Designing an antibody Fv against a Cro/CI family transcriptional regulator

The surface this antibody covers is made of short helices and the loops beside them, with charged, polar and nonpolar side chains lying close together. It belongs to a Cro/CI family transcriptional regulator from Betaproteobacteria. Nothing here is measured in an experiment: all structures and effects on binding are computed.

Target sequence, possibly one domain of the protein: MVRSHLVELMRRHYLKATELARLANVNRSTVAALTRDRATRVDLSALERICTVLGCGLGDLLEIVPDEPRQNDNPPTARAT

Starting Fv: VH: EVQLQQSGAELVRPGALVKLSCKASGFTLKNYPIHWVKQRPEQGLEWIGWIFAELDIIIYDPRFRGKASITADTSSNTAYLQLSSLTSEDAAVYYCATNDTFRANSLTYWGQGTTLTVSA VL: DIQMTQSPSSLFASLGGKVTITCKASQDFSHYLAWFQHKPGKGPRLLIHYTSKLQPGIPSRFSGSGSGRDYSFSISNLEPEDIATYYCLQGSFRGTFGGGTKLEIK

Predicted starting complex, target first:
């Protein structure tokens, strides 16, 4: 899965999501989706703008991490809802 | 060779406006952040802000909002610092700087500085 | 706002000696710290970035370390060319300079 480190990066810079969206000229919904790990699609321009403001590389913002161990193809959260 | 060539010394009156320039050679200015730094002998260095012209991203230190305006002209490969409502506190040497990466504030290349004098 | 407290404000040292300069941040911005040398009539020169990474062409007698809020910069085997003012710079999207340390060699 792809994990976002945006919350940690914003915390280190004392940036609120609204201020980051304004400085980077990106939609607040895009920033919100990245802070909640709910983004399935992200505009590459938005990622570039966010990383530019934060002074980081794309690999500092996004990381491929192992999925939770699974016995079958069912996602773990599907049963919880 | 990467170089930042700044405009010459300025002598201005209080209340006036001045526009300082920083011309890049050896690289395409719009592809790198261009920073501005103020230096007064007894106060040391102060970071004013930066522009990343390709994305129209401009960041200011809050202390310079309303005082400083940072712009760039990509066709002339030049960045500008405009200072308004000049006072004796604005008399300083002003530097432009950039880095060779997009990461972190590692200001590798600096201009020679522009001295601004504000006559009373 | 992030505040940087740089100590000491001035130093006297002997040729061949070692000096250490510190910067303390009001908040933790780990590893986004650089060190600059500034001589009159010239622009600042970047020595170290990302706390401890030496710029190409900078002698290894310059070093940096630190984490959290506390960062150090050292010059060993002092040479006459090291007479300058030294600054730390903290930040990634907004920068904050330390107050500077003027180094003089006797």
């Amino acid at each position: 899965m792809v994990r976002s480190h945006l919350v940690e990066l914003m915390r280190r810079h004392y940036l609120k999501a609204t201020e980051l969206a304004r400085l980077a000229n990106v939609n607040r919904s895009t920033v919100a989706a990245l802070t909640r790990d709910r983004a399935t699609r992200v505009d590459l321009s938005a990622l570039e703008r966010i990383c530019t403001v934060l002074g980081c590389g794309l690999g500092d913002l996004l990381e491929i991490v192992p999925d939770e161990p699974r016995q079958n193809d069912n996602p773990p959260t599907a049963r919880a809802t | 060779e990467v170089q930042l060539q700044q405009s010459g010394a300025e002598l201005v009156r209080p209340g006036a406006l001045v526009k300082l320039s920083c011309k890049a050679s050896g690289f395409t200015l719009k592809n790198y952040p261009i920073h501005w730094v103020k230096q007064r002998p007894e106060q040391g260095l102060e970071w004013i802000g930066w522009i990343f012209a390709e994305l129209d991203i401009i960041i200011y230190d809050p202390r310079f909002r309303g005082k400083a305006s940072i712009t760039a002209d990509t066709s002339s490969n030049t960045a500008y610092l405009q200072l308004s409502s000049l006072t004796s506190e604005d008399a300083a040497v002003y530097y432009c700087a950039t880095n060779d990466t997009f990461r972190a504030n590692s200001l590798t290349y600096w201009g020679q500085g522009t001295t601004l004098t504000v006559s009373a | 706002d992030i505040q940087m407290t740089q100590s000491p404000s001035s130093l006297f040292a002997s040729l061949g000696g070692k000096v250490t300069i510190t910067c303390k941040a009001s908040q933790d911005f780990s590893h986004y710290l650089a060190w600059f040398q500034h001589k009159p009539g010239k622009g600042p020169r970047l020595l170290i970035h990302y706390t401890s990474k030496l710029q190409p062409g900078i002698p290894s007698r310059f070093s940096g370390s630190g984490s959290g809020r506390d960062y150090s910069f050292s010059i060993s085997n002092l040479e006459p060319e090291d007479i300058a003012t030294y600054y730390c710079l903290q930040g990634s999207f907004r920068g904050t300079f330390g107050g500077g340390t003027k180094l003089e060699i006797k």

HC and LC mark the antibody's heavy and light chains, each numbered sequentially as shown. Every design is compared with the parent, the best design so far, and its edits are dropped unless it becomes the new parent.

Is the LC p.Arg94His design worth pursuing for binding?

Result: No, it is predicted to bind worse. In the parent, this CDR-L3 arginine forms a salt bridge with target Glu19, while lying near the like charge of target Arg22. Histidine is shorter and mostly neutral, so it probably cannot keep the bridge, though the design yields no reliable pose to check.

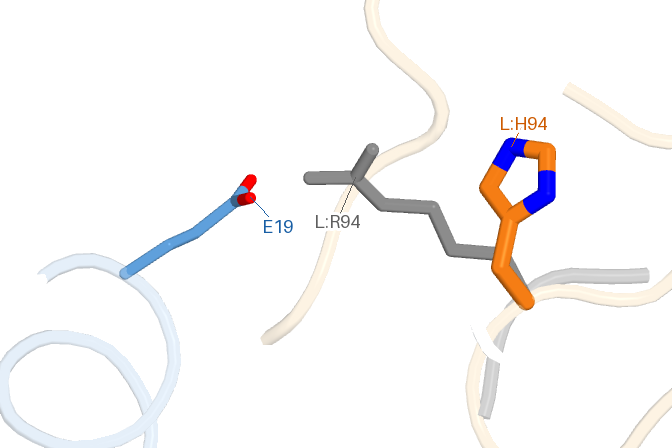
LC p.Arg94His is shown beside target Glu19, with the old side chain gray, the new one orange and the target blue. Here and below, any dashes link polar atoms that lie close in one sampled model; the text goes by what most predictions agree on, which may be fewer bonds.

Evaluate HC p.Leu55Asp: is it modelled as a better binder, a worse binder or equivalent?

Result: A far worse binder in the model. The CDR-H2 leucine rests against target Glu48, Arg49 and Thr52, and its backbone hydrogen-bonds to Arg49. The new complex is uncertain, but aspartate plausibly gives up nonpolar contact and brings a negative charge close to target Glu48.

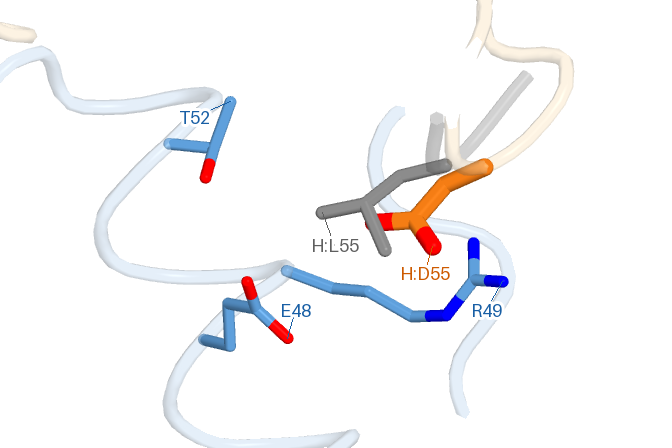
HC p.Leu55Asp is laid onto the parent's pose, with target Glu48, Arg49 and Thr52.

Is HC p.Ser106Lys with LC p.Ser92Leu predicted to strengthen or weaken binding?

Result: Predicted to weaken it. HC Ser106 in CDR-H3 has no lasting target contact, whereas LC Ser92 in CDR-L3 touches and hydrogen-bonds to target His13. Leucine lacks the hydroxyl for that bond, but with paired edits and no dependable pose, the cause stays open.

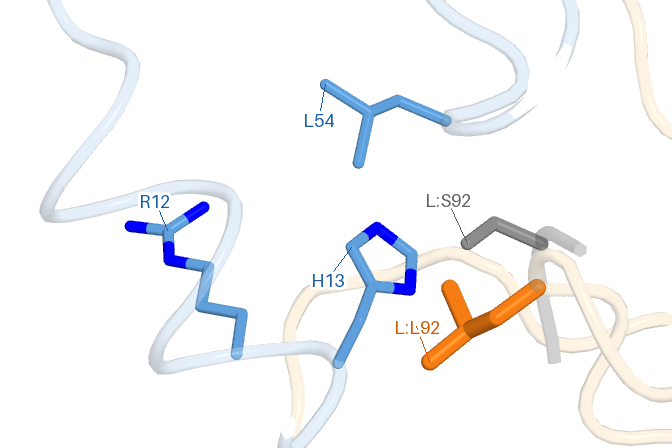
LC p.Ser92Leu is overlaid on the parent's pose, with target Arg12, His13 and Leu54.

Statement: HC p.Ile59Tyr with HC p.Arg103Asn would impair recognition of the target. True?

Result: True, predicted recognition is severely impaired. HC Ile59 in CDR-H2 lies against target Leu23, and HC Arg103 in CDR-H3 forms a salt bridge with target Asp60. Tyrosine may crowd the nonpolar contact, and asparagine removes the charge. Either could matter, and the antibody cannot be placed with confidence.

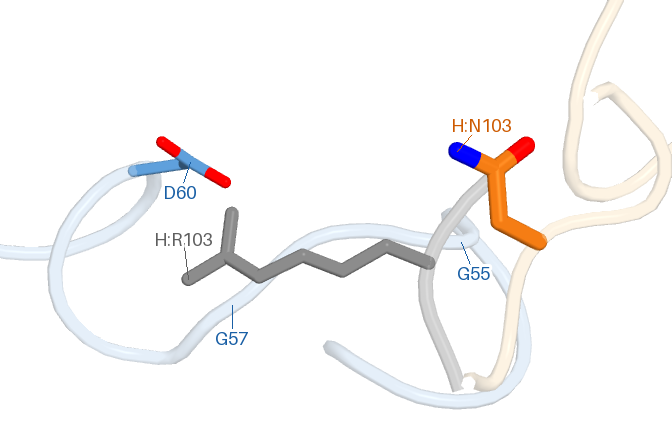
HC p.Arg103Asn is laid onto the parent's pose, with target Gly55, Gly57 and Asp60.

Is HC p.Ile59Thr with HC p.Phe102Lys worth pursuing?

Result: No, it is expected to bind far worse. Threonine offers target Leu23 less nonpolar surface than isoleucine, while lysine replaces a CDR-H3 ring that only grazes target Gly55. That ring might support its own loop, but no clear pose emerges and neither edit is isolated.

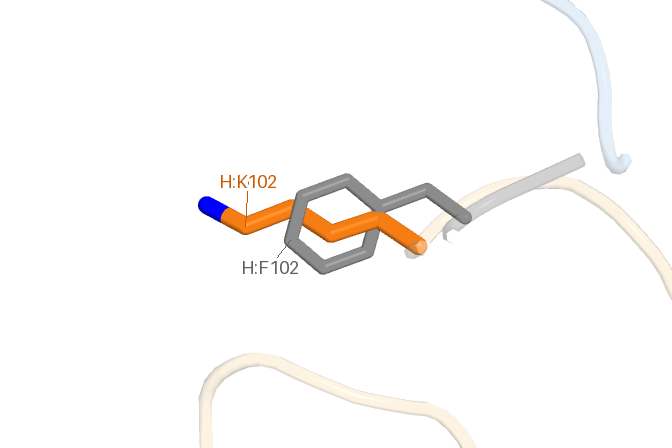
HC p.Phe102Lys is overlaid on the parent's pose, with no target residue near enough to draw.

Evaluate HC p.Tyr32His with LC p.Phe93Thr: better, worse or equivalent?

Result: A better predicted binder, and the new parent. HC position 32 in CDR-H1 makes no consistent target contact before or after. LC Phe93 in CDR-L3 lies against target His13, Leu15, Leu23 and Val53. Threonine keeps the Leu15 and Val53 contacts and adds hydrogen bonds to His13 and the Val53 backbone. Its methyl and hydroxyl seem suited to this partly polar site, although the HC edit may contribute.

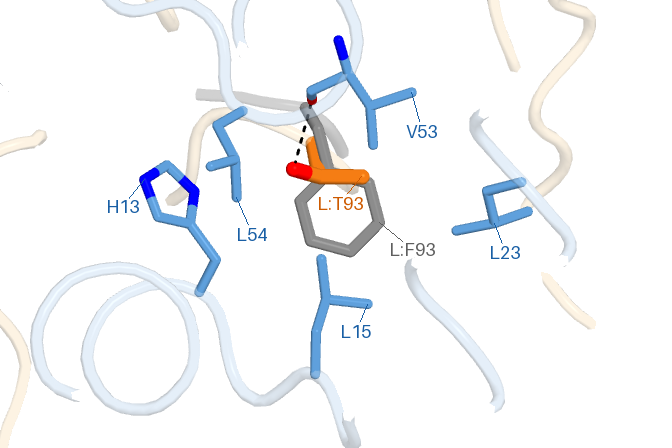
LC p.Phe93Thr is shown with target His13, Leu15, Leu23, Val53 and Leu54.

Is HC p.Arg103Lys with LC p.Ser92Pro predicted to strengthen or weaken binding?

Result: Predicted to weaken it. Lysine keeps the positive charge yet loses the bridge to target Asp60, merely brushing target Gly55. Proline still touches target His13 but loses serine's hydrogen bonds to His13 and the target Leu54 backbone. These polar losses probably outweigh the added contact between LC Thr93 and target His13.

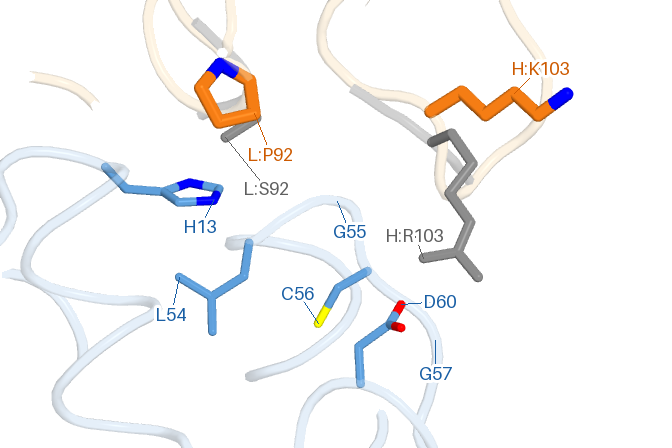
LC p.Ser92Pro and HC p.Arg103Lys are shown with target His13, Leu54, Gly55 and Asp60.

Statement: HC p.Ile57Leu with HC p.Ile59Ala would impair recognition. True?

Result: True, the model predicts a large loss. In CDR-H2, HC Ile57 covers target Thr52 and Val53, and HC Ile59 now meets target Leu23 and Val53. Reshaping one side chain and shortening the other may loosen this nonpolar patch, though the new contacts are uncertain.

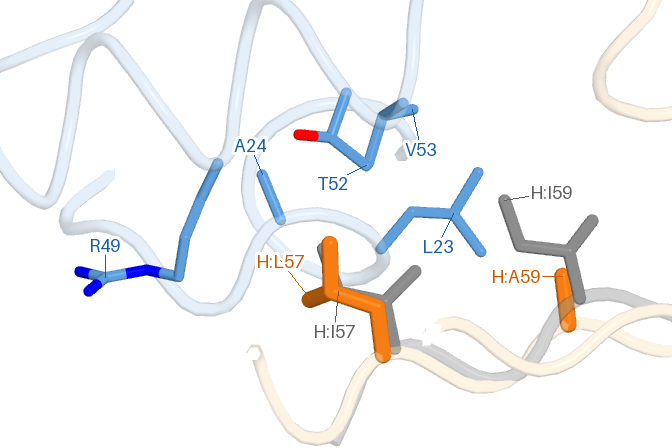
HC p.Ile57Leu and HC p.Ile59Ala are shown with target Leu23, Thr52 and Val53.

Is the LC p.Thr93Val design worth pursuing?

Result: No, its computed binding is far worse. Valine resembles threonine in shape but has a methyl in place of the hydroxyl. The side-chain hydrogen bonds to target His13 and the Val53 backbone disappear, and the antibody adopts a different pose, with valine touching His13 and bonding to Val53 backbone to backbone. This single edit suggests that the hydroxyl matters.

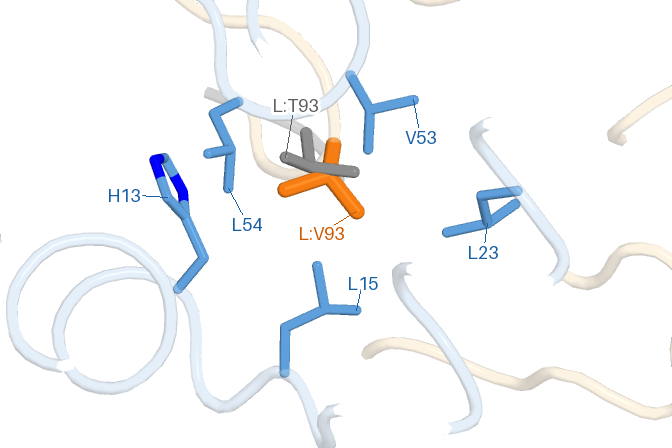
LC p.Thr93Val is shown with target His13, Leu15, Leu23, Val53 and Leu54.

Evaluate HC p.Ile57Met with LC p.Tyr32Phe: better, worse or equivalent?

Result: A far worse predicted binder. Flexible methionine may fit target Thr52 and Val53 less snugly than isoleucine. LC Tyr32 in CDR-L1 leans on target His13, and phenylalanine removes only its hydroxyl. Without a trustworthy pose, the contacts cannot explain so large a drop.

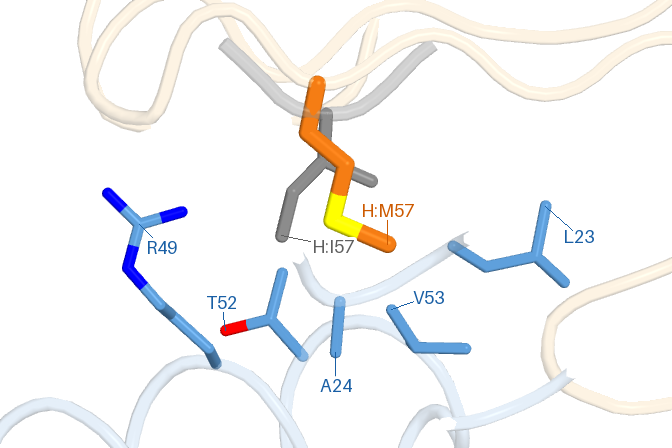
HC p.Ile57Met is laid onto the parent's pose, with target Arg49, Thr52 and Val53.

Is HC p.Ala104Gln with LC p.Tyr32Gln predicted to strengthen or weaken binding?

Result: Predicted to strengthen it greatly, and both edits enter the parent. HC position 104 in CDR-H3 only skims target Gly55, before and after. LC Gln32 trades tyrosine's packing against target His13 for glancing contact with His13 and Gly55. Nearby, LC Ser30 shifts from target Arg12 to His13, and LC Gln27 loses a hydrogen bond to target Tyr14. CDR-L1 may settle differently, but these contacts do not account for the gain.

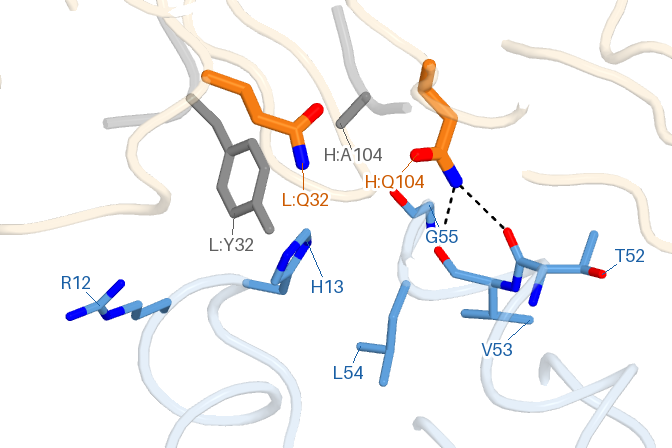
HC p.Ala104Gln and LC p.Tyr32Gln are shown with target Arg12, His13 and Gly55.

Statement: LC p.Asp28Pro with LC p.Thr93Pro would impair recognition. True?

Result: True, modelled recognition falls sharply. LC Pro93 still touches target Leu15 and Val53, but threonine's hydrogen bonds to target His13 and Val53 are gone. In CDR-L1, LC position 28 swaps faint contact with target Arg11 for a backbone hydrogen bond to target Tyr14, and other contacts rearrange. Proline's lack of a hydroxyl and backbone NH at LC position 93 is a plausible cause, though not an isolated one.

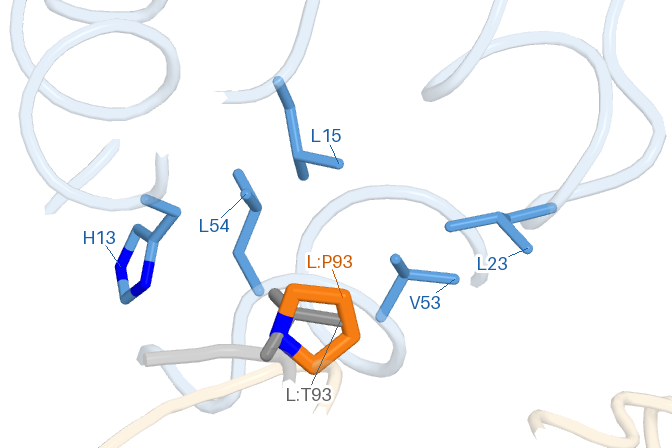
LC p.Thr93Pro is shown with target His13, Leu15, Leu23, Val53 and Leu54.

Is LC p.His31Glu with LC p.Arg94Leu worth pursuing?

Result: No, it is predicted to bind far worse. LC position 31 in CDR-L1 loses its light touch on target Arg12, despite gaining the opposite charge, and LC Ser30 leaves target His13. LC Leu94 makes no lasting contact, and HC Arg65 in the framework takes over the bridge to target Glu19, apparently without making up for the losses.

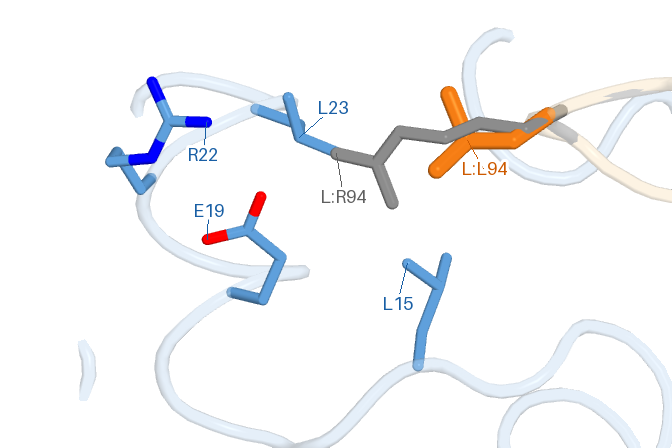
LC p.Arg94Leu is shown with target Leu15, Glu19, Arg22 and Leu23.

Evaluate HC p.Leu55Pro with LC p.Gln27Ala: better, worse or equivalent?

Result: A worse binder in the model. Proline keeps contact with target Glu48, Arg49 and Thr52 but loses the backbone hydrogen bond to Arg49. In CDR-L1, alanine scarcely reaches target Tyr14, against which glutamine rests. Either loss may be responsible, even though LC Ser30 gains contact with target Arg12 and HC Glu54 no longer sits near the like charge of target Glu48.

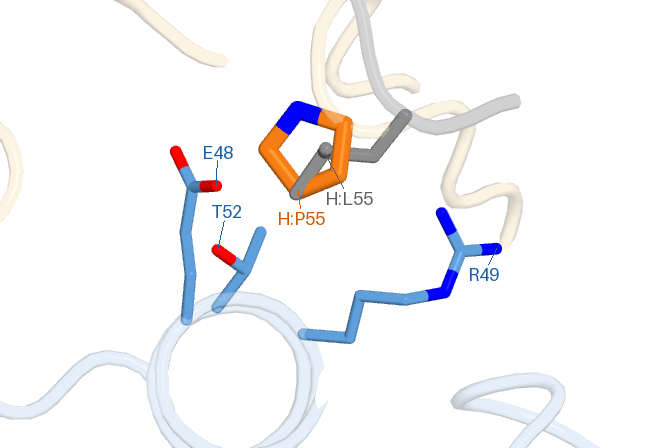
HC p.Leu55Pro is shown with target Glu48, Arg49 and Thr52.

On the present parent, is LC p.Thr93Val predicted to strengthen or weaken binding?

Result: Predicted to weaken it. Valine keeps the backbone hydrogen bond to target His13 and touches target His13, Val53 and Leu54. It loses the target Leu15 contact and the side-chain bonds to His13 and the Val53 backbone. Again, nonpolar contact seems a poor substitute for the hydroxyl.

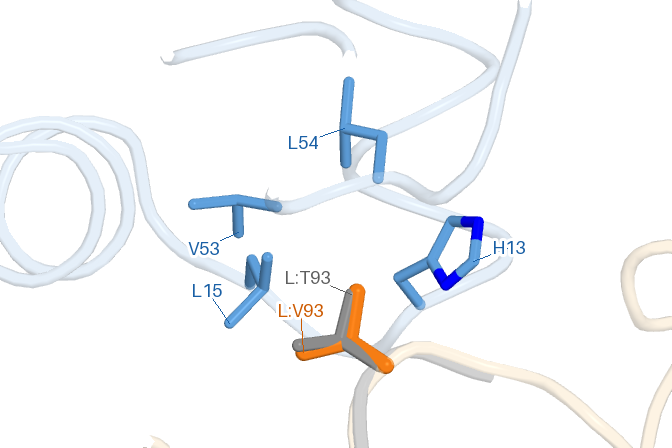
LC p.Thr93Val is shown with target His13, Leu15, Val53 and Leu54.

Statement: HC p.Pro33Tyr would impair recognition. True?

Result: Not true; predicted recognition improves, and the edit is kept. The CDR-H1 proline has no regular target contact, whereas tyrosine lies against target Thr52 and hydrogen-bonds to its backbone. HC Trp50 gives up its own contact with that threonine. Meanwhile, LC Asp28 gains a salt bridge with target Arg11, and LC Ser92 a hydrogen bond to the target Arg12 backbone. Tyrosine's reach and polar tip probably underlie the gain.

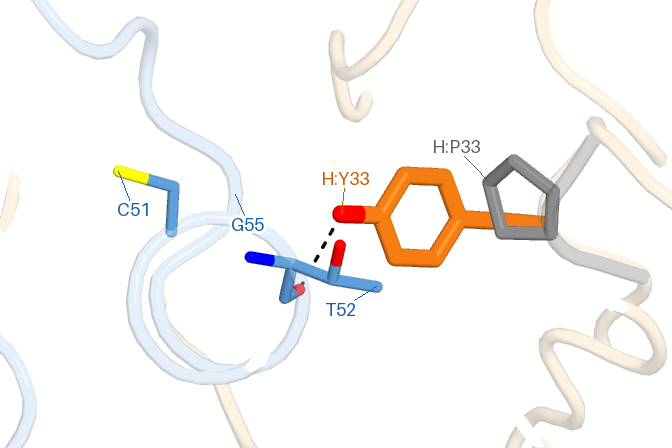
HC p.Pro33Tyr is shown with target Cys51, Thr52 and Gly55.

This last design is the best overall, with a confidently modelled interface and far better predicted binding than the start. It carries HC p.Tyr32His, HC p.Pro33Tyr, HC p.Ala104Gln, LC p.Tyr32Gln and LC p.Phe93Thr.

Final Fv: VH: EVQLQQSGAELVRPGALVKLSCKASGFTLKNHYIHWVKQRPEQGLEWIGWIFAELDIIIYDPRFRGKASITADTSSNTAYLQLSSLTSEDAAVYYCATNDTFRQNSLTYWGQGTTLTVSA VL: DIQMTQSPSSLFASLGGKVTITCKASQDFSHQLAWFQHKPGKGPRLLIHYTSKLQPGIPSRFSGSGSGRDYSFSISNLEPEDIATYYCLQGSTRGTFGGGTKLEIK

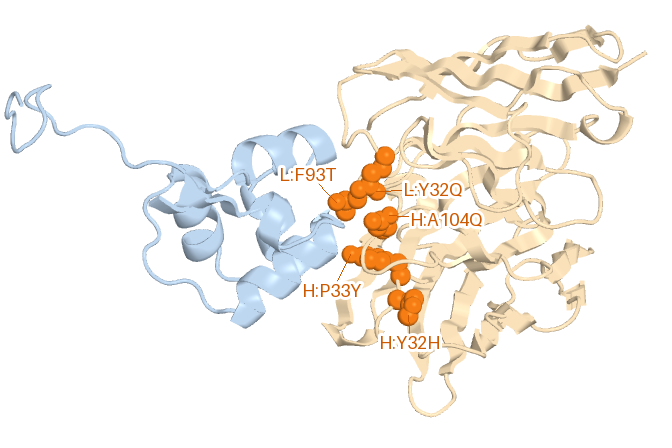
The whole final complex is shown with the target pale blue, the antibody pale orange and the side chains that differ from the start as orange spheres.

On the light chain, the predictions favor small hydroxyl-bearing side chains near target His13. LC Thr93 is the clearest case, combining hydrogen bonds with nonpolar contact to target Leu15 and Val53, while LC Ser92 and LC Ser30 engage target Arg12 and His13. LC Arg94 supplies a long positive partner for target Glu19, LC Asp28 pairs with target Arg11 and Arg12, and LC Gln27 covers target Tyr14. Glutamines at LC position 32 and HC position 104 are favored together, for unclear reasons.

On the heavy chain, the predictions favor branched nonpolar side chains at HC Leu55, Ile57 and Ile59, spread over target Leu23 and the helix from Glu48 to Val53. The rings of HC Tyr33, Trp50 and Phe52 meet the same helix, as does HC Arg103, which in the final model bridges to target Glu48 and hydrogen-bonds to Thr52. The predictions argue against removing the LC Thr93 hydroxyl, neutralizing LC Arg94 or placing aspartate at HC position 55. On the weaker evidence of paired edits, they also disfavor reshaping the CDR-H2 isoleucines, replacing HC Arg103 or putting proline where a residue hydrogen-bonds to the target.